# Side-chain replacements in a nanobody modelled against an endogenous retrovirus Pro-like protein

The target was endogenous retrovirus group K member 6 Pro protein-like, from Vidua chalybeata.

Target sequence: MEQTVAFAGKNISLDLMADTGADVTIVPQAEWPRDWELVSPCGTISGVGGAVNSRRSKHLVCVEGPEGQIATIRPFVVASNIKLLGRDVLSQWGARLDIPSPAWDF

Starting nanobody, numbered sequentially along the chain: QVQLQESGGGLVAAGGSLRLSCAASGNIDSIEATGWYRQAPGKERELVASITDEDEGFYADSVKGRFTISRDNAKNTVYLAMASLKPEDTAVYYCAAWDFSLYYSSGGPLGPTIYWGQGTQVTVSS

A model of the two together, with the target as the first chain:
Amino acid sequence: MEQTVAFAGKNISLDLMADTGADVTIVPQAEWPRDWELVSPCGTISGVGGAVNSRRSKHLVCVEGPEGQIATIRPFVVASNIKLLGRDVLSQWGARLDIPSPAWDF
Amino acid sequence: QVQLQESGGGLVAAGGSLRLSCAASGNIDSIEATGWYRQAPGKERELVASITDEDEGFYADSVKGRFTISRDNAKNTVYLAMASLKPEDTAVYYCAAWDFSLYYSSGGPLGPTIYWGQGTQVTVSS
């Protein structure tokens, strides 16, 4: 499914795979605009093969769904072709999440 | 932590207007965005508008052109101006704030902490 990611008056189209098992949204660096600033990672991404070198959007961006839903997030940007739409977006869209009782409030 | 206090909900006729307010207090320095969710009966809570600490606003298509989000930094308050209200806008509206400060911790949550207000009912009569 296709998403629009918006920031600072510019849009990009992405084709991320919805994954209710993923906590966060992950975008390939090759699809991330060079002028959209990234910051150094301050943690690891669970469920992507252990510790993964990644960058993160410095700024909040809007991820728009096909029915006009919005989510405001800071996606992770990785050098590989990993394309995941995580619960950070899906919960804001109002999607029904079929996930185990999560530790949302660690 | 962070407390969010909402106001401005009520009953209004279709075509009418309301303005919701969300006042934030506590340890608000790490809040990077504030937004408004709504939850209609039998539906999941959904984000309808958000505003970043750089004053960039985003809107769901269902409210574009009718709702305006803004903020007043002096009062630590975010507003949702709702115009041209329709019966399908009837919902409990929740203020939410995104806190990304916990991302530094090894083993901590990867997503933001979202603080929630208590909710305010908006009812739009036909």

All structures and outcomes here were computed rather than measured, and real binding may differ.

## CDR3 and neighbouring loop contacts

The first candidate, P109L, replaced a CDR3 proline that had no consistent contact with the target. Its predicted interaction lost much strength against the running best, then the starting design. The variant could not be placed reliably on the target. Proline restricts the backbone, so it may have been holding the loop in shape.

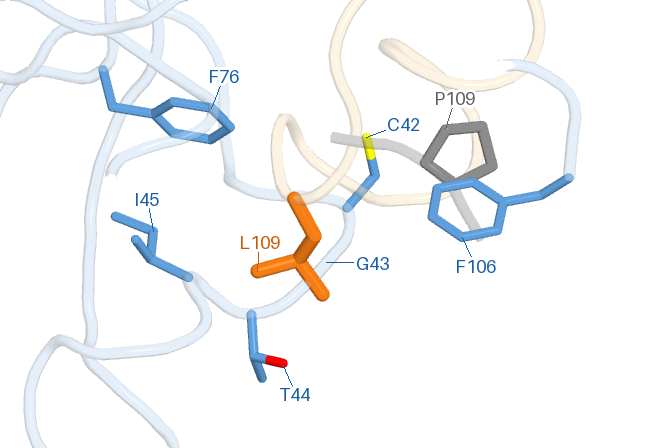
P109L, overlaid on the earlier design's pose near target T44, I45 and F76, with the old side chain gray, the new one orange and target residues blue. These views use one predicted model apiece and draw its polar contacts as dashes; some don't hold up in repeat predictions, and the text doesn't count them.

F58W enlarged a CDR2 ring that rested against target A6, V61 and C62. This variant was predicted to bind far more weakly than the running best. No dependable binding mode emerged, perhaps because the larger indole did not fit the nonpolar surface that accommodated phenylalanine.

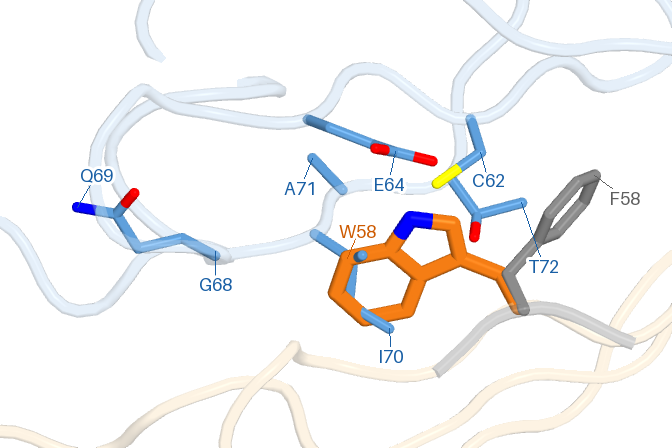
F58W, overlaid on the earlier design's pose near target C62, I70 and T72.

In CDR3, F100 lay against target L60 and R74, and the next candidate carried F100L. Predicted affinity turned out much lower, and the binder's position became uncertain. Leucine is also hydrophobic, but it probably could not reproduce the fit of a flat ring against a leucine and an arginine.

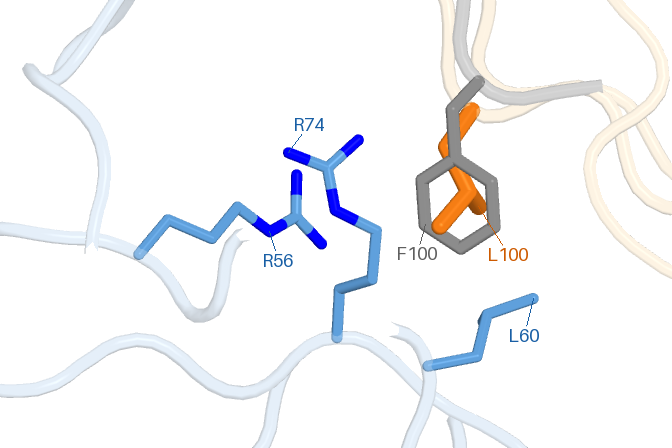
F100L, overlaid on the earlier design's pose beside target R56, L60 and R74.

The F100W variant, also built from the running best, put a larger aromatic at the same contact with target L60 and R74. It was by far the weaker binder in the prediction, with no trustworthy placement. Aromatic character was evidently not enough, which suggested that the site was sensitive to ring size and shape.

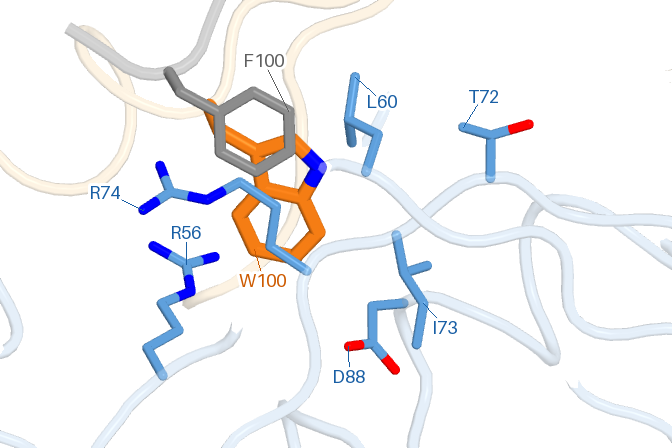
F100W among target R56, L60, R74 and D88.

E32Y replaced the CDR1 glutamate that formed a salt bridge with target R74. The modelled interaction lost a great deal of strength against the running best, and the arrangement of the two chains was left in doubt. Neutral tyrosine cannot supply a counter-charge for arginine, a likely reason for the drop.

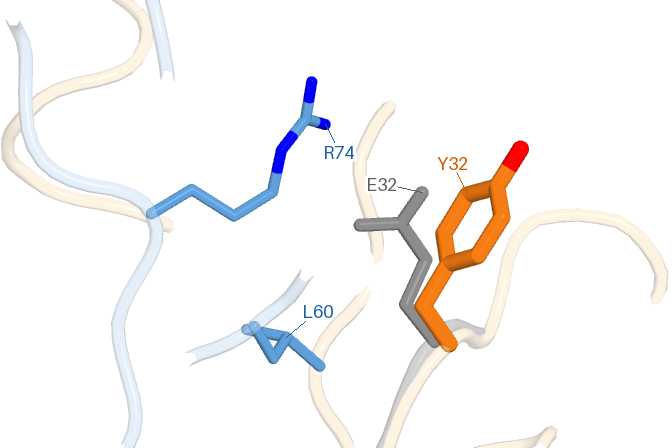
E32Y, overlaid on the earlier design's pose beside target L60 and R74.

F100P introduced proline where the phenyl ring met target L60 and R74. Against the running best, the variant was expected to bind much more weakly, and it had no well-defined position. Proline shortens the side chain and constrains the backbone. Together, the three replacements suggested a specific need for the shape of phenylalanine.

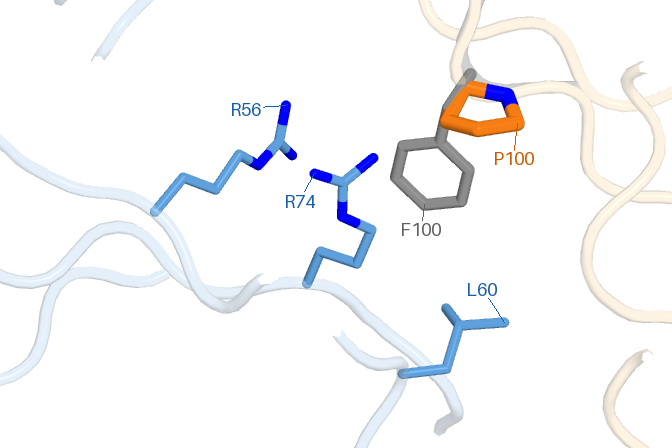
F100P, overlaid on the earlier design's pose near target R56, L60 and R74.

## Small side chains of CDR2

S50K replaced a serine that hydrogen-bonded to target T72. Computed affinity turned out far lower, and no credible complex was obtained. A long, charged side chain probably had too little room where a small hydroxyl group had served.

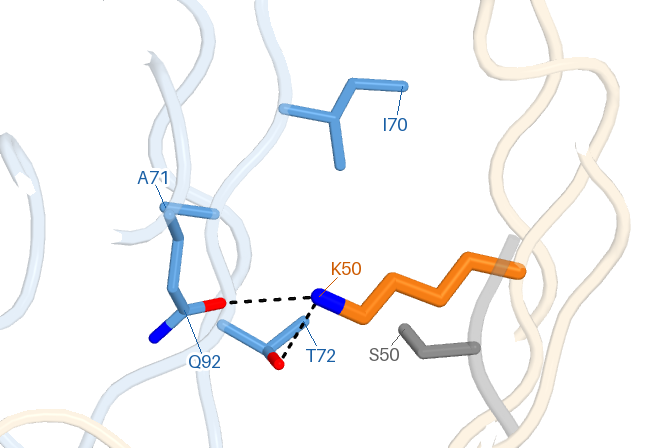
S50K beside target I70, A71, T72 and Q92.

The T52V variant altered a threonine in contact with target L60. In the model it was much the weaker binder, and its docking was unreliable. The contacts did not explain this, since valine is similar in size and should suit a leucine neighbour. The threonine hydroxyl may have supported the binder's own loop.

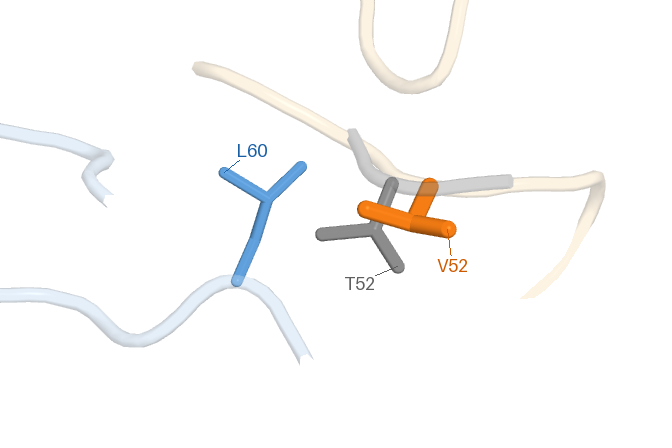
T52V, overlaid on the earlier design's pose next to target L60.

## The CDR3 surface and the CDR2 edge

L110K changed a CDR3 residue whose backbone hydrogen-bonded to target R56. The predicted interaction gained strength over the running best, and the replacement was carried forward. K110 kept the backbone bond and added no steady contact, so its contacts did not account for the gain. Lysine may have suited a partly exposed position near acidic target D23 better than leucine did.

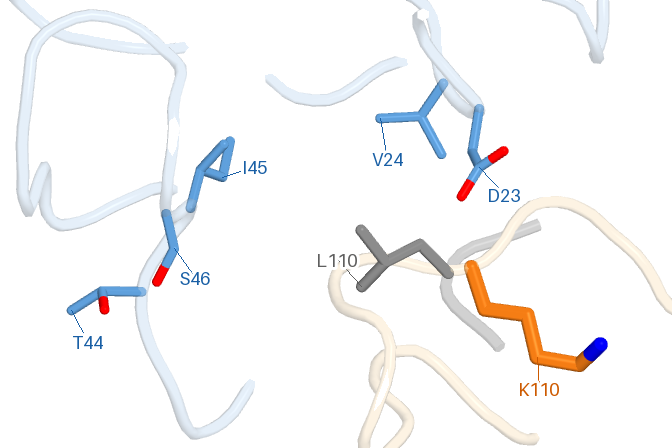
L110K near target D23, V24, T44 and I45.

In the new running best, binder P109 nestled against target V24, I45 and F76, and the next candidate carried P109K. It was predicted to bind far more weakly, with no secure placement on the target. As with leucine, the backbone restraint of proline was removed, and here a charge was also brought to a hydrophobic patch.

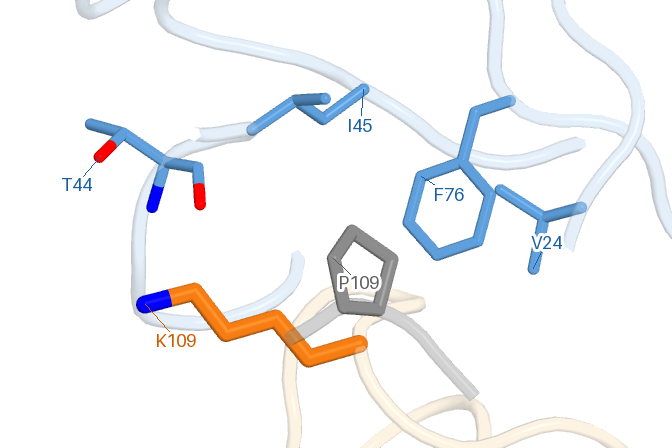
P109K, overlaid on the earlier design's pose near target V24, I45 and F76.

Y104S shortened a CDR3 tyrosine that only grazed target C42 and T44. Expected affinity turned out much lower, and the model could not settle on a binding mode. Such light contacts hardly explained the loss, so the tyrosine may also have helped to organize the loop.

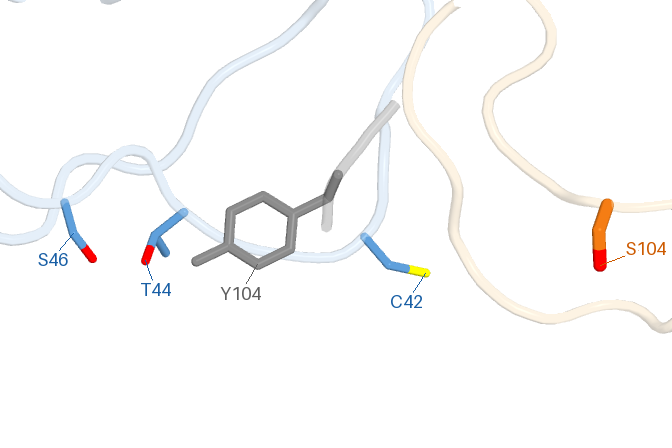
Y104S, overlaid on the earlier design's pose near target C42, T44 and S46.

The E56S variant changed a CDR2 glutamate that leaned on target F7 and hydrogen-bonded to the backbone of target A8. It was modelled as a far weaker binder than the running best, and its orientation was uncertain. Serine was probably too short to maintain either contact.

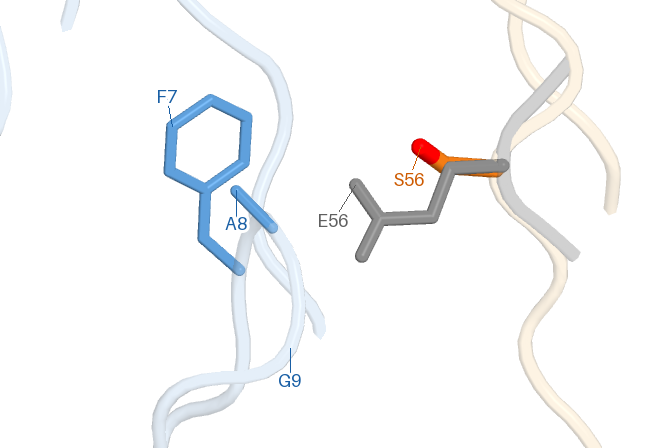
E56S, overlaid on the earlier design's pose beside target F7, A8 and G9.

W98M replaced a CDR3 tryptophan that hydrogen-bonded to the backbone of target T72 and pressed against target T72 and Q92. The computed interaction gained strength, and the L110K/W98M design became the running best. M98 lost the hydrogen bond and only brushed those two residues, so the gain did not come from added contact at this position. A slimmer, flexible side chain may have let the surrounding interface settle more comfortably.

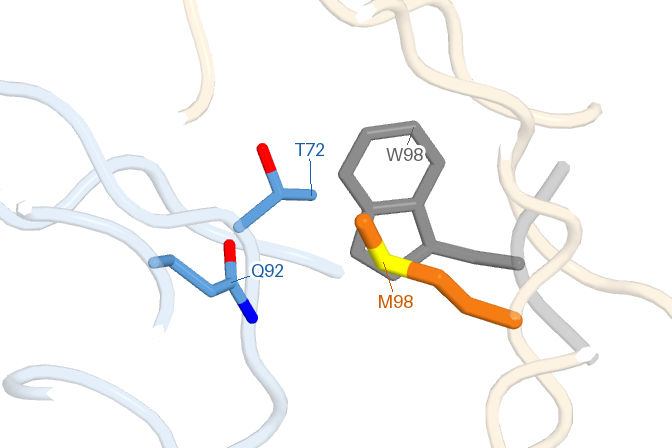
W98M beside target T72 and Q92.

P109L was then tested in this background, where the proline lay against target V24 and F76. The variant was predicted to bind much more weakly than the running best and could not be positioned reliably. Because even a hydrophobic substitute fared poorly, the compact ring and backbone restraint of proline seemed to matter more than nonpolar character alone.

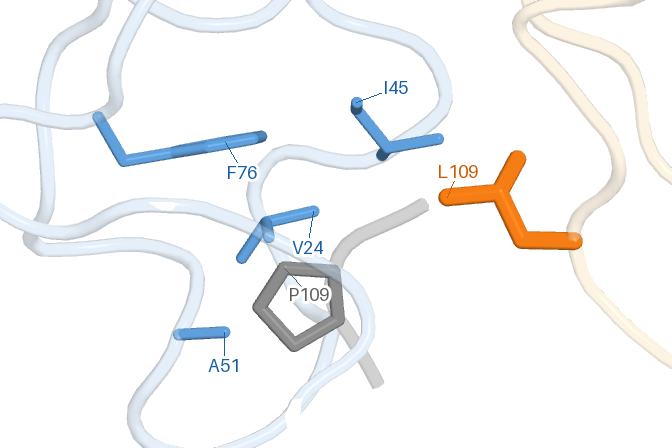
P109L, overlaid on the earlier design's pose near target V24, I45 and F76.

Y104F removed the hydroxyl from a binder tyrosine that now rested on target P41 and F76. Modelled affinity turned out far lower. The binder shifted, and F104 met target V48 instead. The hydroxyl may have helped to keep the ring in place, although no hydrogen bond from it to the target had been seen.

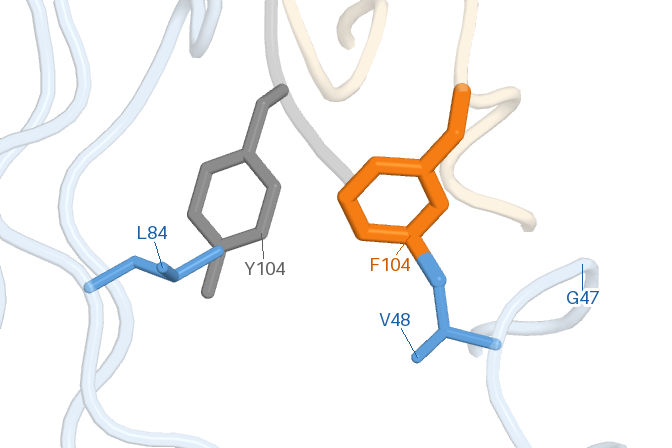
Y104F near target G47, V48 and L84, with the earlier binder overlaid on the new pose.

## The interface rim and the face around target I70

The Y59F variant removed the hydroxyl from a CDR2 tyrosine that made glancing contact with target I70. It was predicted to be about as strong a binder as the running best, and was not carried forward. F59 touched target I70 just as lightly, while binder Y104 picked up a contact with target G43. The hydroxyl at position 59 appeared to contribute little.

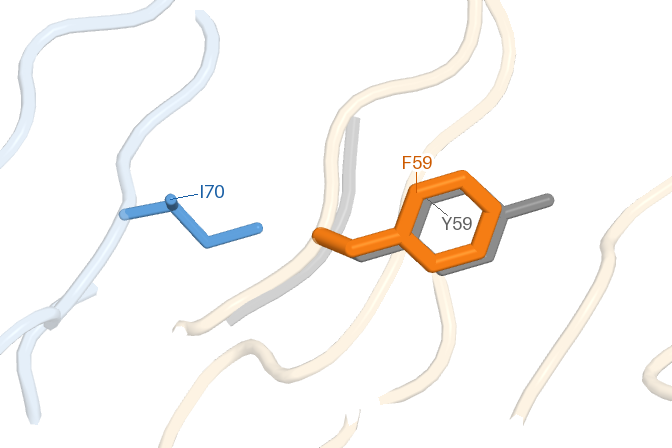
Y59F next to target I70.

Y104N placed a small amide where the CDR3 tyrosine met target P41 and F76. The predicted interaction lost much strength against the running best. The binder moved, and N104 had no lasting target contact. Binder A60, F100 and L102 gained contacts with target I70, T72 and F76, respectively, but F100 left target R74 and P109 left target V24 and F76. With serine, phenylalanine and asparagine all unfavourable, position 104 seemed to need both the ring and the hydroxyl.

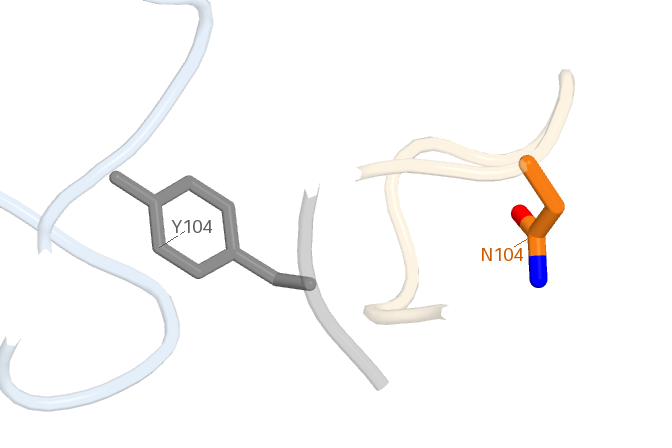
Y104N, with the earlier binder overlaid on the new pose and no target residue close enough to be drawn.

S30G changed a CDR1 serine with no persistent target contact. The variant and the running best were expected to bind about equally, so the running best was retained. G30 also stayed clear of the target, and binder P109 lost its contact with target V24 at no evident cost. Position 30 probably lay too far from the interface to matter much.

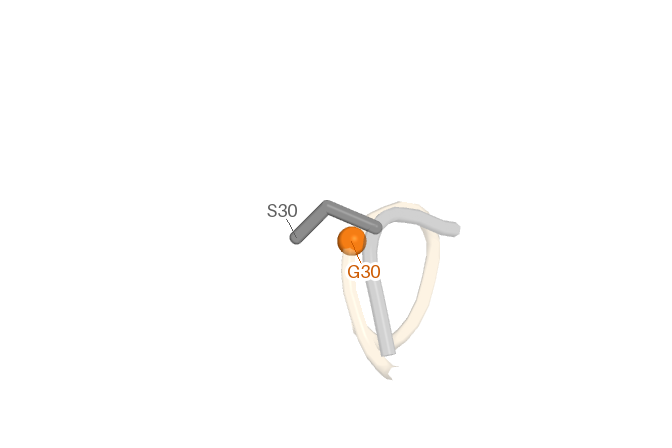
S30G, with no target residue close enough to be drawn.

S50F put an aromatic ring in place of the CDR2 serine hydrogen-bonded to target T72. Predicted affinity turned out much lower. F50 touched target C62, I70, A71 and T72, but the binder was displaced. Binder E56 gained a hydrogen bond to the backbone of target G9, binder F58 a contact with target A6, and binder K64 a salt bridge with target E64. Meanwhile, framework residues Y37, E44 and L47 lost contacts with target Q92, G94 and A71, respectively. As with lysine, added bulk probably kept this face from seating properly.

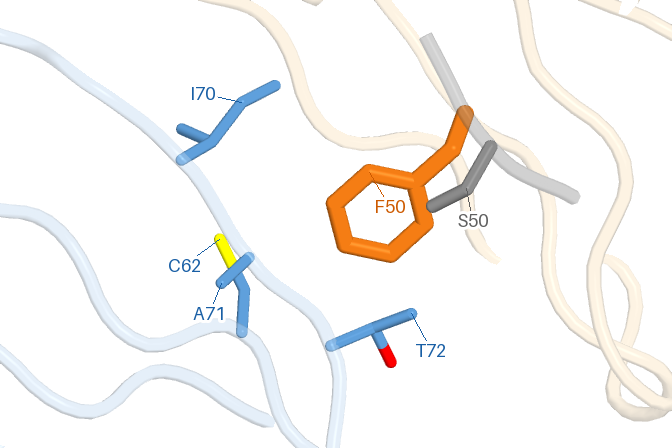
S50F against target C62, I70, A71 and T72.

## The resulting interface

The best design overall carried W98M/L110K. It was predicted to bind far more strongly than the starting nanobody, and its interface was modelled with confidence.

Final sequence: QVQLQESGGGLVAAGGSLRLSCAASGNIDSIEATGWYRQAPGKERELVASITDEDEGFYADSVKGRFTISRDNAKNTVYLAMASLKPEDTAVYYCAAMDFSLYYSSGGPKGPTIYWGQGTQVTVSS

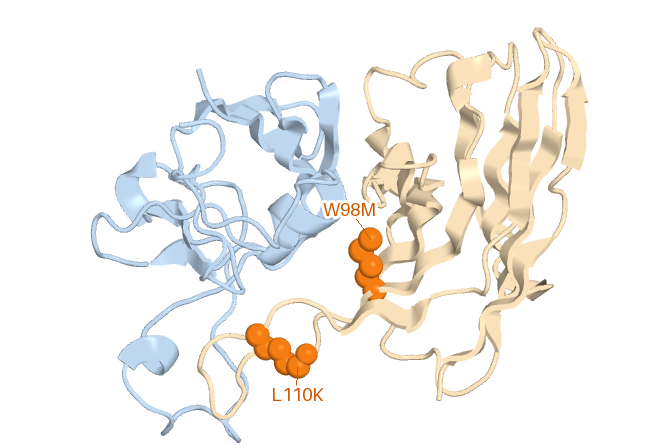
The final complex, with the target pale blue, the binder pale orange and the side chains at W98M/L110K as orange spheres.

The predictions favored closely fitted side chains at the main contacts. Target R74 called for an acidic partner at binder position 32, and for phenylalanine at 100, which also covered target L60 and I73. Phenylalanine at 58 suited target V61, C62 and T72. In CDR3, proline at 109 and tyrosine at 104 shared target F76 and reached target V24 and P41, respectively. In CDR2, the model preferred a small serine at 50 to bond with target T72, threonine at 52 beside target L60, and a glutamate at 56 long enough to reach the backbone of target A8.

Other contacts persisted but were not tested. Binder L47 and D61 formed backbone hydrogen bonds with target Q92 and G68, E54 bonded to target H59, and Y37, E44 and Y103 met target Q92, G94 and R56, respectively.

Methionine was favored over tryptophan at binder position 98 and lysine over leucine at 110, although neither was a main contact in the final model. Positions 30 and 59 tolerated the small changes tried. The predictions argued against adding bulk at 50 or 58, removing the charge at 32, shortening 56, or replacing T52, F100, Y104 or P109, even with the chemically similar residues tested.